Designing an antibody Fv against a Mut7-C RNAse domain-containing protein

Target sequence: MRCSSGKIQYDSQHLAEDALIDQHIYKGFAEHQGPQNVYECRDCGYWHMTSRNAERLPRLQEMIDSGELKRKQNASQWERRF

Starting Fv sequences: VH: QVQLVQSGAEVKKPGSSVKVSCKASGGTLLHFAISWVRQAPGQGLEWMGWIDANIRLTNYAQKFQGRVIITADESSNTAYMELNSLKSEDTAVYYCAKPFIDADDDYDDDSDSALDIWGQGTMVTVSS VL: DIVLTQTPLSLPVSLGDQASISCRSSQSLLDGNYGSYVHWYLQKPGQSPKLLIYKTSNRFSGVPDRFSGSGSGTDFTLKISRVEAEDLGVYFCSQYSYDETITFGAGTKLELK

Co-folded model of the target and the binder:
Amino acid sequence: MRCSSGKIQYDSQHLAEDALIDQHIYKGFAEHQGPQNVYECRDCGYWHMTSRNAERLPRLQEMIDSGELKRKQNASQWERRF
Amino acid sequence: QVQLVQSGAEVKKPGSSVKVSCKASGGTLLHFAISWVRQAPGQGLEWMGWIDANIRLTNYAQKFQGRVIITADESSNTAYMELNSLKSEDTAVYYCAKPFIDADDDYDDDSDSALDIWGQGTMVTVSS
Amino acid sequence: DIVLTQTPLSLPVSLGDQASISCRSSQSLLDGNYGSYVHWYLQKPGQSPKLLIYKTSNRFSGVPDRFSGSGSGTDFTLKISRVEAEDLGVYFCSQYSYDETITFGAGTKLELK
């Protein structure tokens, strides 16, 4: 479902965060590319992704710092080959 | 349909300031960021900055950092660009514009978006 | 900061000609597998710019199929298969930087010979 803004609506912060991380894993974004955080829309009340937030989602940053994101990105690439 | 309507032309003296307005209709400023882009006579386009009222963030081009202030008033659905310490080289048409969100994308990319709706432009002339 | 270099700066044509405009970015590809994009605009005299092509190759709504965009990395091209009178004006490319800034090329004026 999409907001009048055209953005995808997520029912909760946690769902939006999960979707954001899934996009990073599937698309293979570099650290500074793709959506960086989620926010609660002050118009529709649902959650959206944004690339405009200088502050990165802490969960994403932790995955980057630990190397977990890169491992999941690599695993995702191999799965699509099969 | 979203429209962006800007305030009228202004004539300013060097050293003064100008504040250009950009009123949105057919949508709320909570739906999209507003970028400001200027064009000196016979010249190209120069991006100045953007504001996203929903997430309450601004970003300015380095050239204008310290001279430009971009704000938004949700109650009037209007964005503003104020440029201080005007010089003759600031003579330009100033545009506001909003990014396009492609509904066919499987995620929203609101920072790498093209500008699909532009205001009509505001001529600012700086002369003594 | 990214610098976008457009060539040519002026492109004289006859109606019906094919036209090709280049946009070259001063920076190499961004880190990782994520590609760079450019957007293309047409500005007619006395008018605001109008979006033609977004994310390198996607035609914006209402843009005729004689317009096509291509490219990757640092080199991008806009092509017009058969120039019509309504296509005359100045074409700008633009690119987003990862620091959330926008850069425009200097423009290419498409004009009659």
């Amino acid at each position: 479902m999409r907001c009048s803004s055209g953005k995808i609506q997520y029912d909760s912060q946690h769902l939006a965060e999960d979707a954001l991380i899934d996009q990073h894993i599937y698309k293979g974004f570099a650290e500074h590319q793709g959506p960086q955080n989620v926010y609660e829309c002050r118009d529709c009340g649902y959650w959206h992704m944004t690339s405009r937030n200088a502050e990165r989602l802490p969960r994403l940053q932790e995955m980057i710092d630990s190397g977990e994101l890169k491992r999941k990105q690599n695993a995702s690439q191999w799965e699509r080959r099969f | 349909q979203v429209q962006l309507v800007q305030s009228g032309a202004e004539v300013k003296k060097p050293g003064s300031s100008v504040k250009v307005s950009c009123k949105a209709s057919g949508g709320t400023l909570l739906h999209f960021a507003i970028s400001w882009v200027r064009q000196a006579p016979g010249q190209g386009l120069e991006w100045m900055g953007w504001i996203d009222a929903n997430i309450r963030l601004t970003n300015y081009a380095q050239k204008f950092q310290g001279r430009v202030i971009i704000t938004a008033d949700e109650s009037s659905n209007t964005a503003y660009m104020e440029l201080n310490s005007l010089k003759s080289e600031d003579t330009a048409v100033y545009y506001c514009a909003k990014p396009f969100i492609d509904a066919d994308d499987d995620y929203d990319d609101d920072s790498d978006s093209a500008l699909d709706i532009w205001g009509q432009g505001t001529m600012v002339t700086v002369s003594s | 900061d990214i610098v976008l270099t457009q060539t040519p700066l002026s492109l004289p044509v006859s109606l019906g000609d094919q036209a090709s405009i280049s946009c070259r970015s001063s920076q190499s590809l961004l880190d990782g597998n994520y590609g760079s994009y450019v957007h293309w605009y047409l500005q007619k005299p006395g008018q605001s710019p109008k979006l033609l092509i977004y994310k390198t190759s996607n035609r914006f709504s209402g843009v005729p199929d004689r317009f096509s965009g291509s490219g990757s990395g640092t080199d991008f091209t806009l092509k017009i298969s058969r120039v019509e009178a309504e296509d005359l004006g100045v074409y700008f490319c633009s690119q987003y930087s990862y620091d959330e800034t926008i850069t425009f090329g200097a423009g290419t004026k498409l004009e009659l010979k």

The target was a Mut7-C RNAse domain-containing protein from the Bacteroidota/Chlorobiota group, or possibly one domain of it. Antibody residues are marked heavy or light and numbered sequentially along each chain. Nothing was measured experimentally: all structures and binding effects were computational predictions.

The site consisted mostly of loops and was rich in positive charge. Heavy CDR-H1 lay against target Ser4, Ser5, Arg42 and Asp43, and CDR-H2 against target Tyr39, Arg42 and Arg52. The acidic CDR-H3 formed salt bridges with target Arg2, Lys7 and the helical Lys27. The light chain mainly met the target loop from Phe29 to Gln33.

Design 1. Heavy Asp52Glu/Ser111Tyr changed a CDR-H2 aspartate salt-bridged to target Arg52 and a CDR-H3 serine that grazed target Ser51. The predicted effect on binding was neutral, and the starting design was retained. Heavy Glu52 kept the charge but lost the bridge, while heavy Tyr111 lay against target Gln33, Gly34 and Ser51. A gain may have offset a loss.

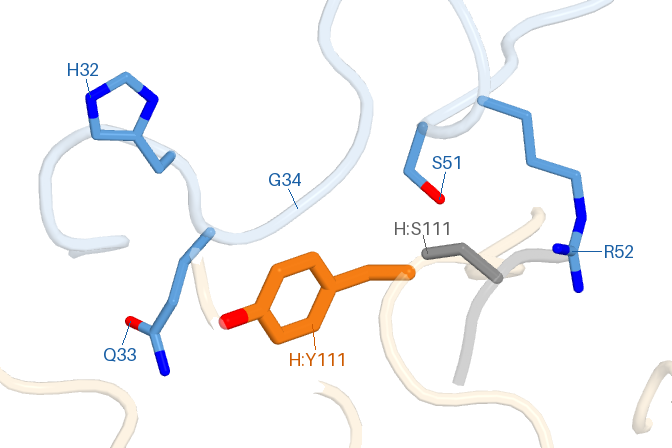
Heavy Ser111Tyr, with the old side chain gray, the new one orange, and target residues including Gln33, Gly34 and Ser51 blue. Only one of the repeated predictions is pictured each time, with dashes for its possible hydrogen bonds; some don't hold up in repeat predictions, and the text doesn't count them.

Design 2. Heavy Asp52Asn/Leu57Pro altered the same aspartate and a CDR-H2 leucine resting on target Asn53. Swapped into the best design so far, the pair impaired predicted binding and was dropped. Heavy Asn52 only skimmed target Thr50 and Arg52, and heavy Pro57 met target Ala54. Removing the negative charge beside the arginine was a plausible cause, though proline may also have strained the loop.

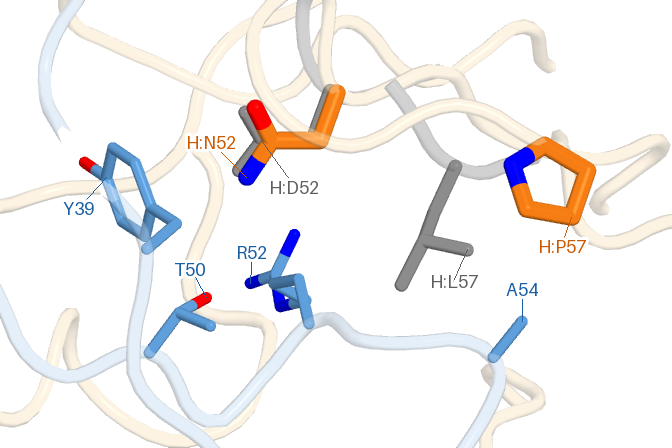
Heavy Asp52Asn/Leu57Pro near target Tyr39, Thr50, Arg52 and Ala54, with the old binder overlaid on the new pose.

Design 3. Heavy Leu57Val/light Leu30Lys replaced the leucine on target Asn53 and a CDR-L1 leucine with no stable contact. The pair was predicted to do little to binding and was not kept. Heavy Val57 just brushed target Arg52, and light Lys30 found no lasting partner. The contact with target Asn53 therefore seemed dispensable.

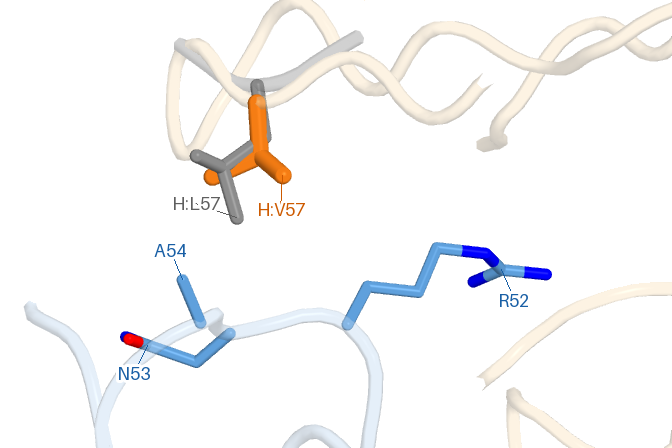
Heavy Leu57Val beside target Arg52, Asn53 and Ala54.

Design 4. Heavy Leu30Phe/Pro99Ile changed a CDR-H1 leucine lying against target Arg42 and Asp43 and a CDR-H3 proline at the edge of target Arg52. Predicted binding went down, and both replacements were discarded. Heavy Phe30 kept only the contact with target Arg42, while heavy Ile99 remained peripheral. The ring may have fitted less well than leucine, or the proline may have helped shape CDR-H3.

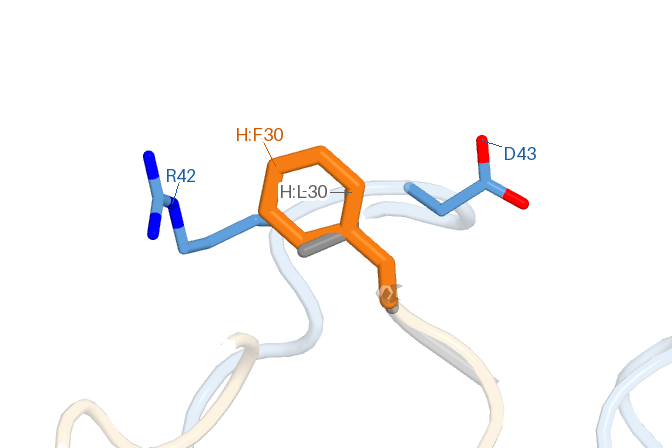
Heavy Leu30Phe beside target Arg42 and Asp43.

Design 5. Heavy Asp102Glu/Tyr107Trp, both in CDR-H3, replaced an aspartate without a steady partner and a tyrosine nestled against target Gln23, Lys27, Phe29 and Pro35. The variant was modelled as neither stronger nor weaker and was set aside. Heavy Trp107 covered much the same patch, trading target Lys27 for Gly34, so the larger ring apparently added little.

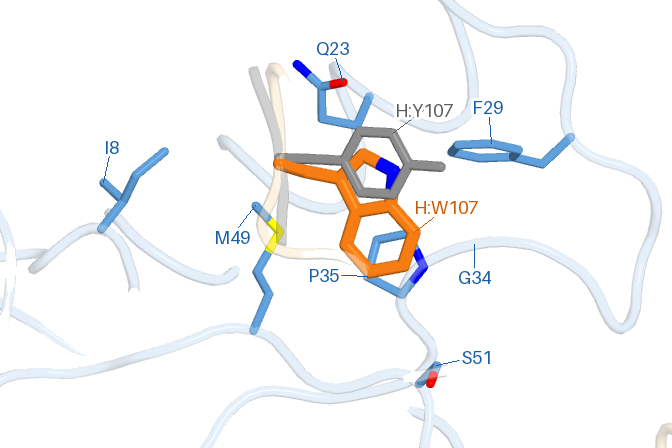
Heavy Tyr107Trp among target Gln23, Phe29, Gly34 and Pro35.

Design 6. Heavy Asp106Thr/Asp108Trp removed two CDR-H3 acids. The first had paired with target Lys27, while the second had paired with target Arg2, touched Lys7 and hydrogen-bonded to the Ile8 backbone. Computed binding showed no clear change, and neither replacement was kept. Heavy Thr106 now rested on target Arg2 and Ile8, and heavy Trp108 on target Phe29, which heavy Tyr107 had left. New packing may have compensated for the lost salt bridges.

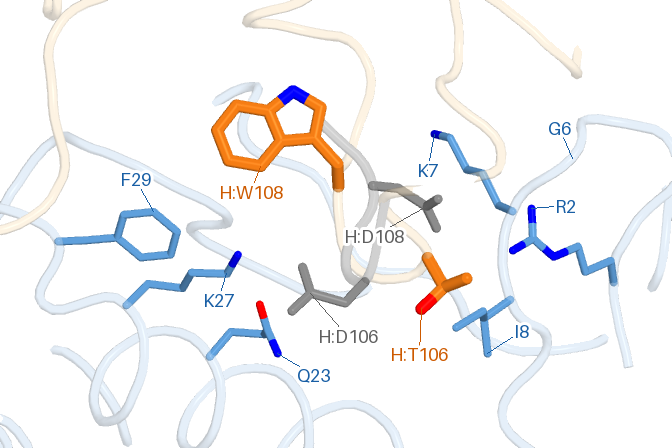
Heavy Asp106Thr/Asp108Trp with target Arg2, Lys7, Ile8, Lys27 and Phe29.

Design 7. Light Asp31Asn/Glu100Gly changed a CDR-L1 aspartate touching target Ala30 and a CDR-L3 glutamate touching target Arg52. The prediction for binding was neutral, so the starting design stood. Light Asn31 settled against target Phe29 and Gln33, while light Gly100 made no stable contact. Neither acid seemed essential, perhaps because neither had formed a salt bridge.

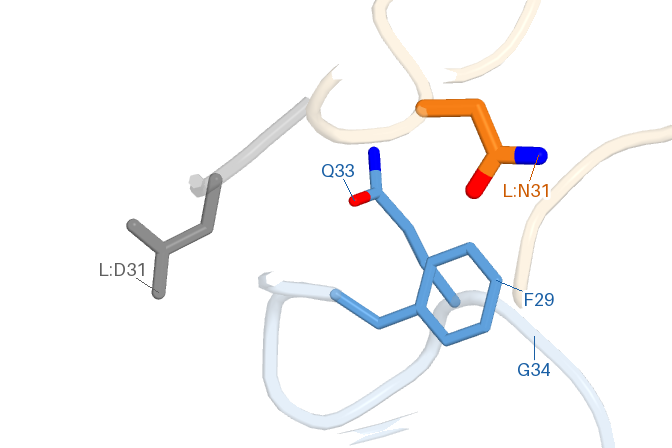
Light Asp31Asn near target Phe29, Gln33 and Gly34, with the old binder overlaid on the new pose.

Design 8. Heavy His31Ser/Asp109Asn replaced a CDR-H1 histidine that touched target Ser4 and Ser5 and hydrogen-bonded to Asp43, plus a CDR-H3 aspartate grazing target Ser51. The pair boosted predicted binding, and this became the best design so far. Heavy Ser31 hydrogen-bonded to both target Ser4 and Asp43, while heavy Asn109 had no steady partner. Farther away, light Asn33 gained hydrogen bonds to target Gln77 and the Gly28 backbone. A small hydroxyl probably suited the polar patch around target Ser4, but either replacement could have contributed.

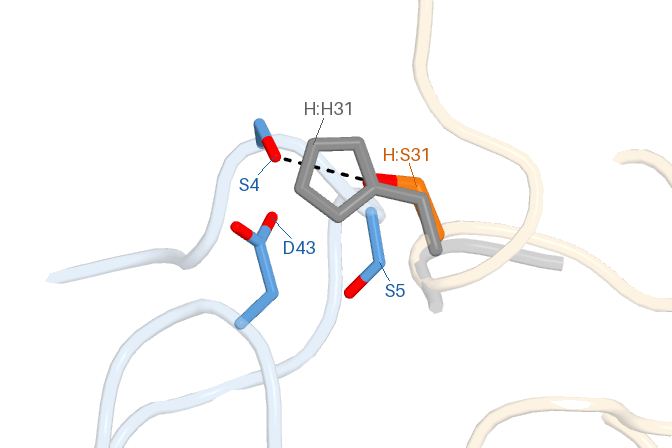
Heavy His31Ser beside target Ser4, Ser5 and Asp43.

Design 9. Heavy Ala33Gln/Asn54Ser changed a CDR-H1 alanine against target Arg52 and a CDR-H2 asparagine that lay on target Tyr39, Cys41 and Arg42, hydrogen-bonding to the Arg42 backbone. The pair was predicted to reduce binding sharply and was rejected. Heavy Ser54 retained only target Tyr39. Heavy Gln33 hydrogen-bonded to target Arg52, but that arginine lost its salt bridge with heavy Asp52. Serine was probably too short to reach the backbone, and glutamine may have disturbed the charge pair.

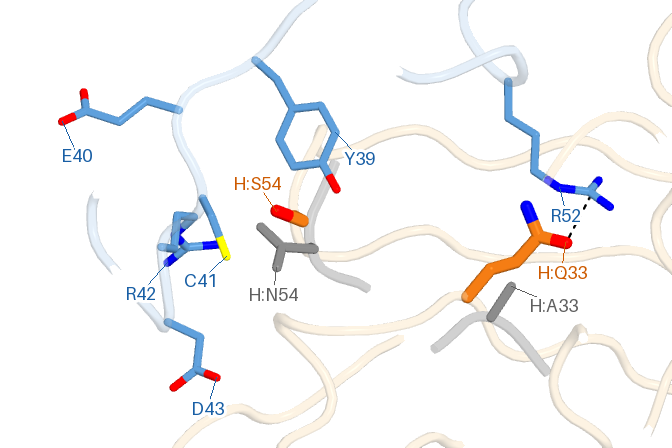
Heavy Ala33Gln/Asn54Ser with target Tyr39, Cys41, Arg42 and Arg52.

Design 10. Heavy Ile55Trp/light Leu30His replaced a CDR-H2 isoleucine against target Tyr39 and Arg52 and a leucine that by now touched target Ala30. Predicted binding fell steeply, so design 8 stayed in place. Heavy Trp55 kept target Tyr39 but left Arg52 for Thr50 and Asn53, and light His30 scarcely reached target Gln33. The indole may have been too bulky there, though the histidine's share was unresolved.

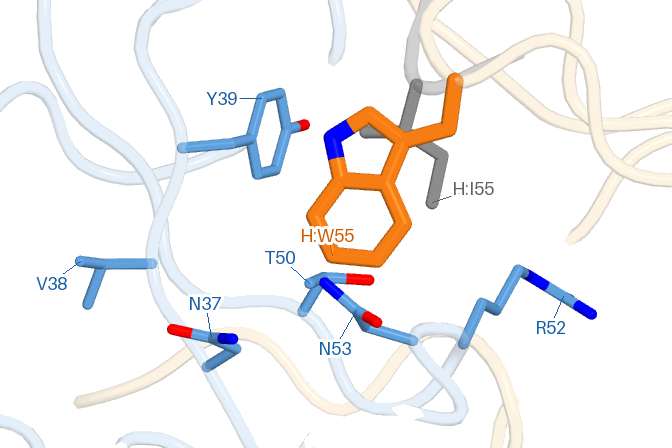
Heavy Ile55Trp among target Tyr39, Thr50, Arg52 and Asn53.

Design 11. Heavy Asp52Pro/Ser111Thr changed the salt-bridge partner of target Arg52 and a serine now hydrogen-bonded to target Ser51. The variant was modelled as a far weaker binder and was dropped. It could not be placed reliably on the target, so contacts offered no explanation. Proline's lack of charge and restricted backbone were possible causes.

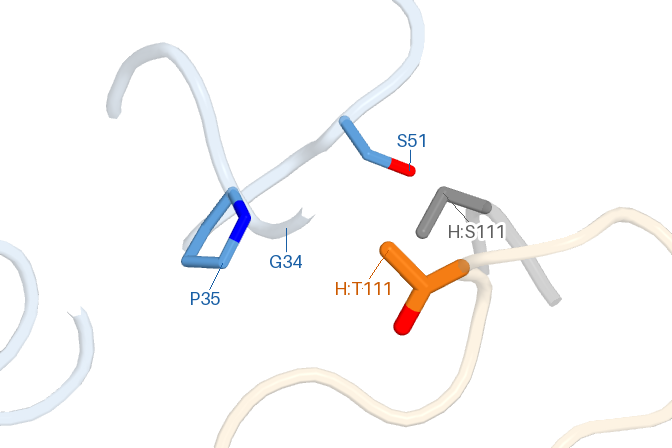
Heavy Ser111Thr with target Gly34, Pro35 and Ser51.

Design 12. Heavy Asp108Gly/light Gly32Arg replaced the aspartate engaging target Arg2, Lys7 and Ile8 and a CDR-L1 glycine skimming target Gly28 and Ala30. The computed change in binding was a decrease, and the pair was discarded. Heavy Gly108 hardly met target Lys7, light Arg32 found no stable contact, and heavy Asp110 let go of target Thr50. Tryptophan had been tolerated at heavy position 108 in design 6, so glycine may have hurt by loosening the loop without supplying substitute packing. Adding arginine near a basic target may also have been costly.

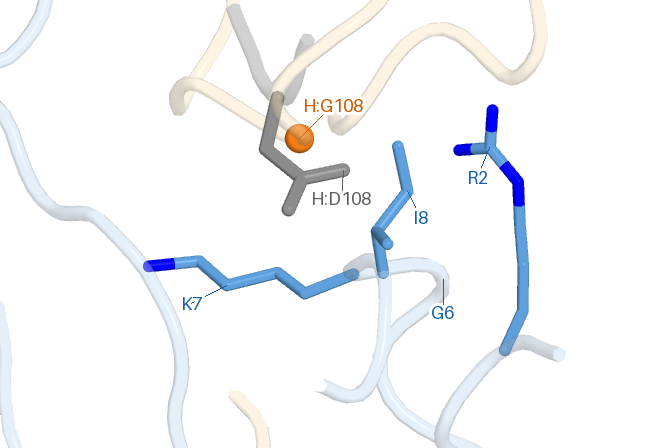
Heavy Asp108Gly beside target Arg2, Gly6, Lys7 and Ile8.

Design 13. Heavy Asn54Lys/light Tyr34His changed the asparagine bonded to the target Arg42 backbone and a CDR-L1 tyrosine against target Lys27, Phe29 and Gln33. The prediction was strongly unfavorable, and neither replacement was kept. Heavy Lys54 hydrogen-bonded to target Arg42 through its own backbone but brought positive charge near target Arg52. Light His34 retained only target Phe29, and CDR-H3 lost backbone hydrogen bonds to target Arg2. Repulsion and reduced packing could both have mattered.

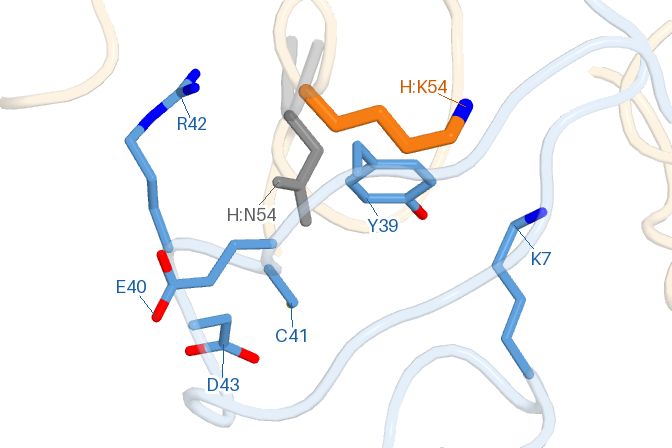
Heavy Asn54Lys with target Tyr39, Cys41, Arg42 and Asp43.

Design 14. Light Asp31Tyr/Glu100Asn replaced an aspartate now only brushing target Ala30 and Lys70 and the glutamate against target Arg52. The pair was predicted to enhance binding, giving a new best design so far. Light Tyr31 spread over target Phe29, Gln33 and Gly34 and hydrogen-bonded to the Gly34 backbone, while the backbones of light Leu30 and Gly32 bonded to target Gln33. Light Asn100 bonded to the target Ser51 backbone. Design 7 had removed the same charges without benefit, so the new packing and hydrogen bonds were the likelier explanation.

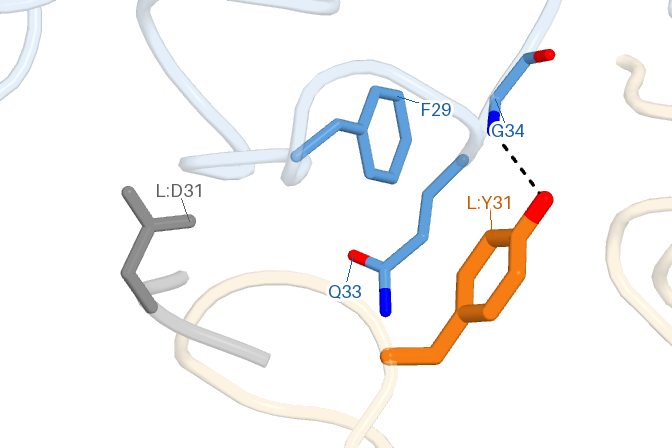
Light Asp31Tyr near target Phe29, Gln33 and Gly34, with the old binder overlaid on the new pose.

Design 15. Heavy Ala103Pro/Ser111Asp changed CDR-H3 residues whose backbones hydrogen-bonded to target Arg2 and Ser51, respectively. Predicted binding stayed about level, and design 14 was retained. Both bonds survived, and the heavy Asp111 side chain added others to target Ser51 and the Gly34 backbone. The cost of stripping water from a carboxylate may have cancelled their benefit.

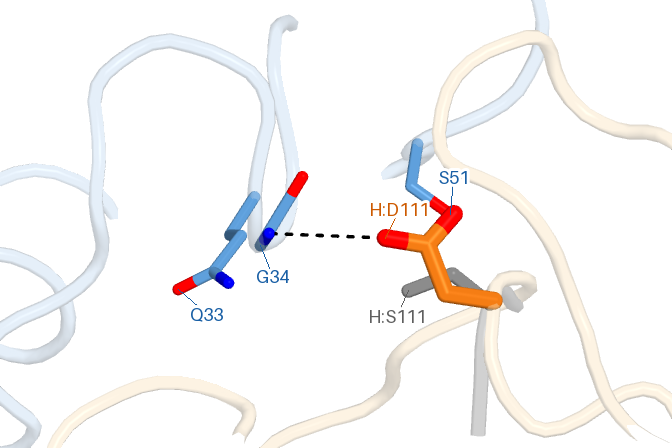
Heavy Ser111Asp beside target Gln33, Gly34 and Ser51.

Design 16. Heavy Ala53Ser/Ile55Leu replaced a CDR-H2 alanine whose backbone bonded to target Arg42 and the isoleucine against target Tyr39 and Arg52. The variant was expected to bind about equally well and was not adopted. Heavy Ser53 preserved the backbone bond, and heavy Leu55 rested on target Tyr39 and Thr50. Leucine, like tryptophan, gave up target Arg52, suggesting that this loss alone did not explain design 10.

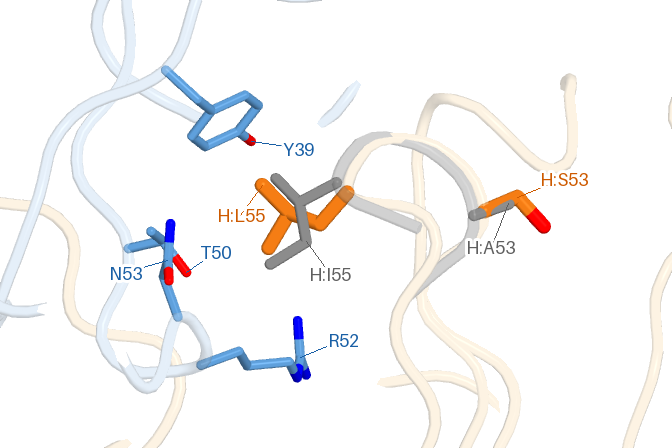
Heavy Ala53Ser/Ile55Leu with target Tyr39, Thr50, Arg52 and Asn53.

Design 17. Heavy Asp52Asn/Asp105Tyr removed the acid paired with target Arg52 and a CDR-H3 acid whose backbone bonded to target Arg2. Computed binding showed a large decrease, and the pair was rejected. Heavy Asn52 made only glancing contact, heavy Tyr105 had no steady partner, and heavy Asp110 also lost a salt bridge it had acquired with target Arg52. As in design 2, losing negative charge around that arginine was a likely cause, though the tyrosine may have added to the damage.

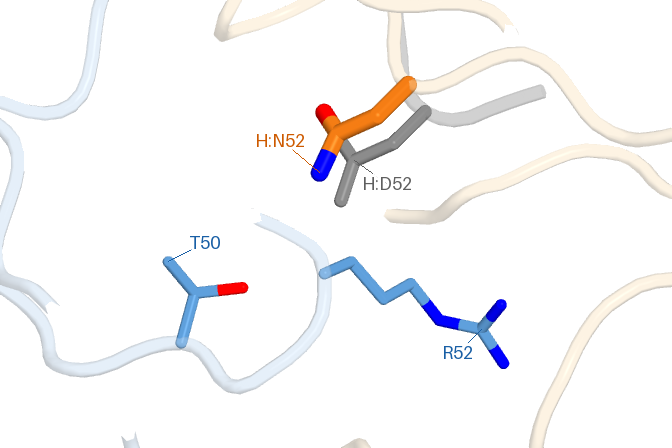
Heavy Asp52Asn beside target Thr50 and Arg52.

Design 18. Heavy Tyr107Ala/light Tyr96Phe changed the tyrosine against target Gln23, Lys27 and Phe29 and a CDR-L3 tyrosine hydrogen-bonded to target Arg52. The predicted effect was neutral, and neither replacement was kept. Heavy Ala107 merely grazed target Gln23 and Met49, as light Phe96 did target Ser51 and Arg52. The contacts did not explain why so much could be lost so cheaply.

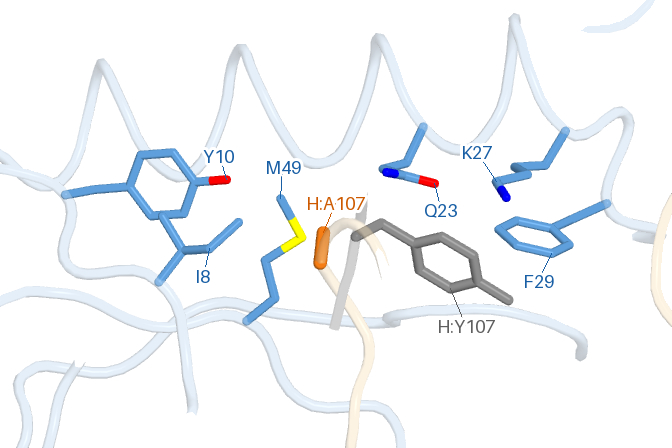
Heavy Tyr107Ala among target Gln23, Lys27, Phe29 and Met49.

The overall best was design 14, carrying heavy His31Ser/Asp109Asn and light Asp31Tyr/Glu100Asn. It was predicted to bind better than the starting Fv, with a confidently modelled interface.

Final Fv sequences: VH: QVQLVQSGAEVKKPGSSVKVSCKASGGTLLSFAISWVRQAPGQGLEWMGWIDANIRLTNYAQKFQGRVIITADESSNTAYMELNSLKSEDTAVYYCAKPFIDADDDYDNDSDSALDIWGQGTMVTVSS VL: DIVLTQTPLSLPVSLGDQASISCRSSQSLLYGNYGSYVHWYLQKPGQSPKLLIYKTSNRFSGVPDRFSGSGSGTDFTLKISRVEAEDLGVYFCSQYSYDNTITFGAGTKLELK

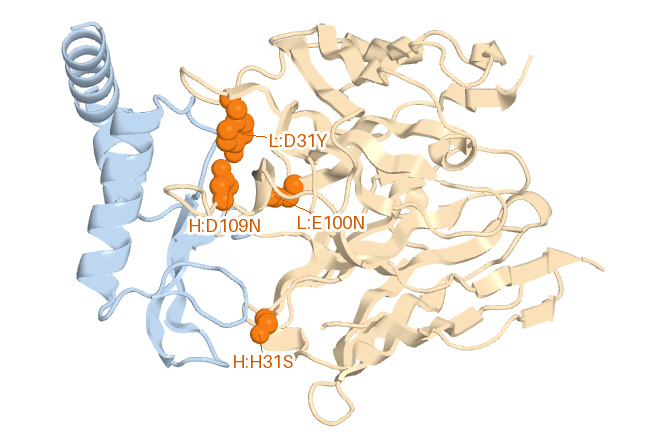
The whole final complex, with the target pale blue, the binder pale orange, and side chains that differ from the start as orange spheres.

Against this target, the predictions favored acids facing the basic residues, together with well-fitted hydrogen-bonding groups. CDR-H2 appeared to carry much of the interface, preferring an acid at heavy 52 near target Arg52, asparagine at heavy 54 for the target Arg42 backbone, and a medium aliphatic side chain at heavy 55 against target Tyr39. Heavy Asp108 and Asp110 supplied further charge pairs. The predicted gains came with small or neutral polar residues, heavy Ser31 and Asn109, and with an aromatic light Tyr31 on the target Phe29 loop alongside light Asn100. Heavy 57, 107 and 111 each tolerated some variation.

The predictions disfavored designs that removed the charge at heavy 52, put serine or lysine at heavy 54, placed large rings at heavy 30 or 55, or cut heavy 108 down to glycine. Because replacements always came in pairs, each preference at a single position remained an inference.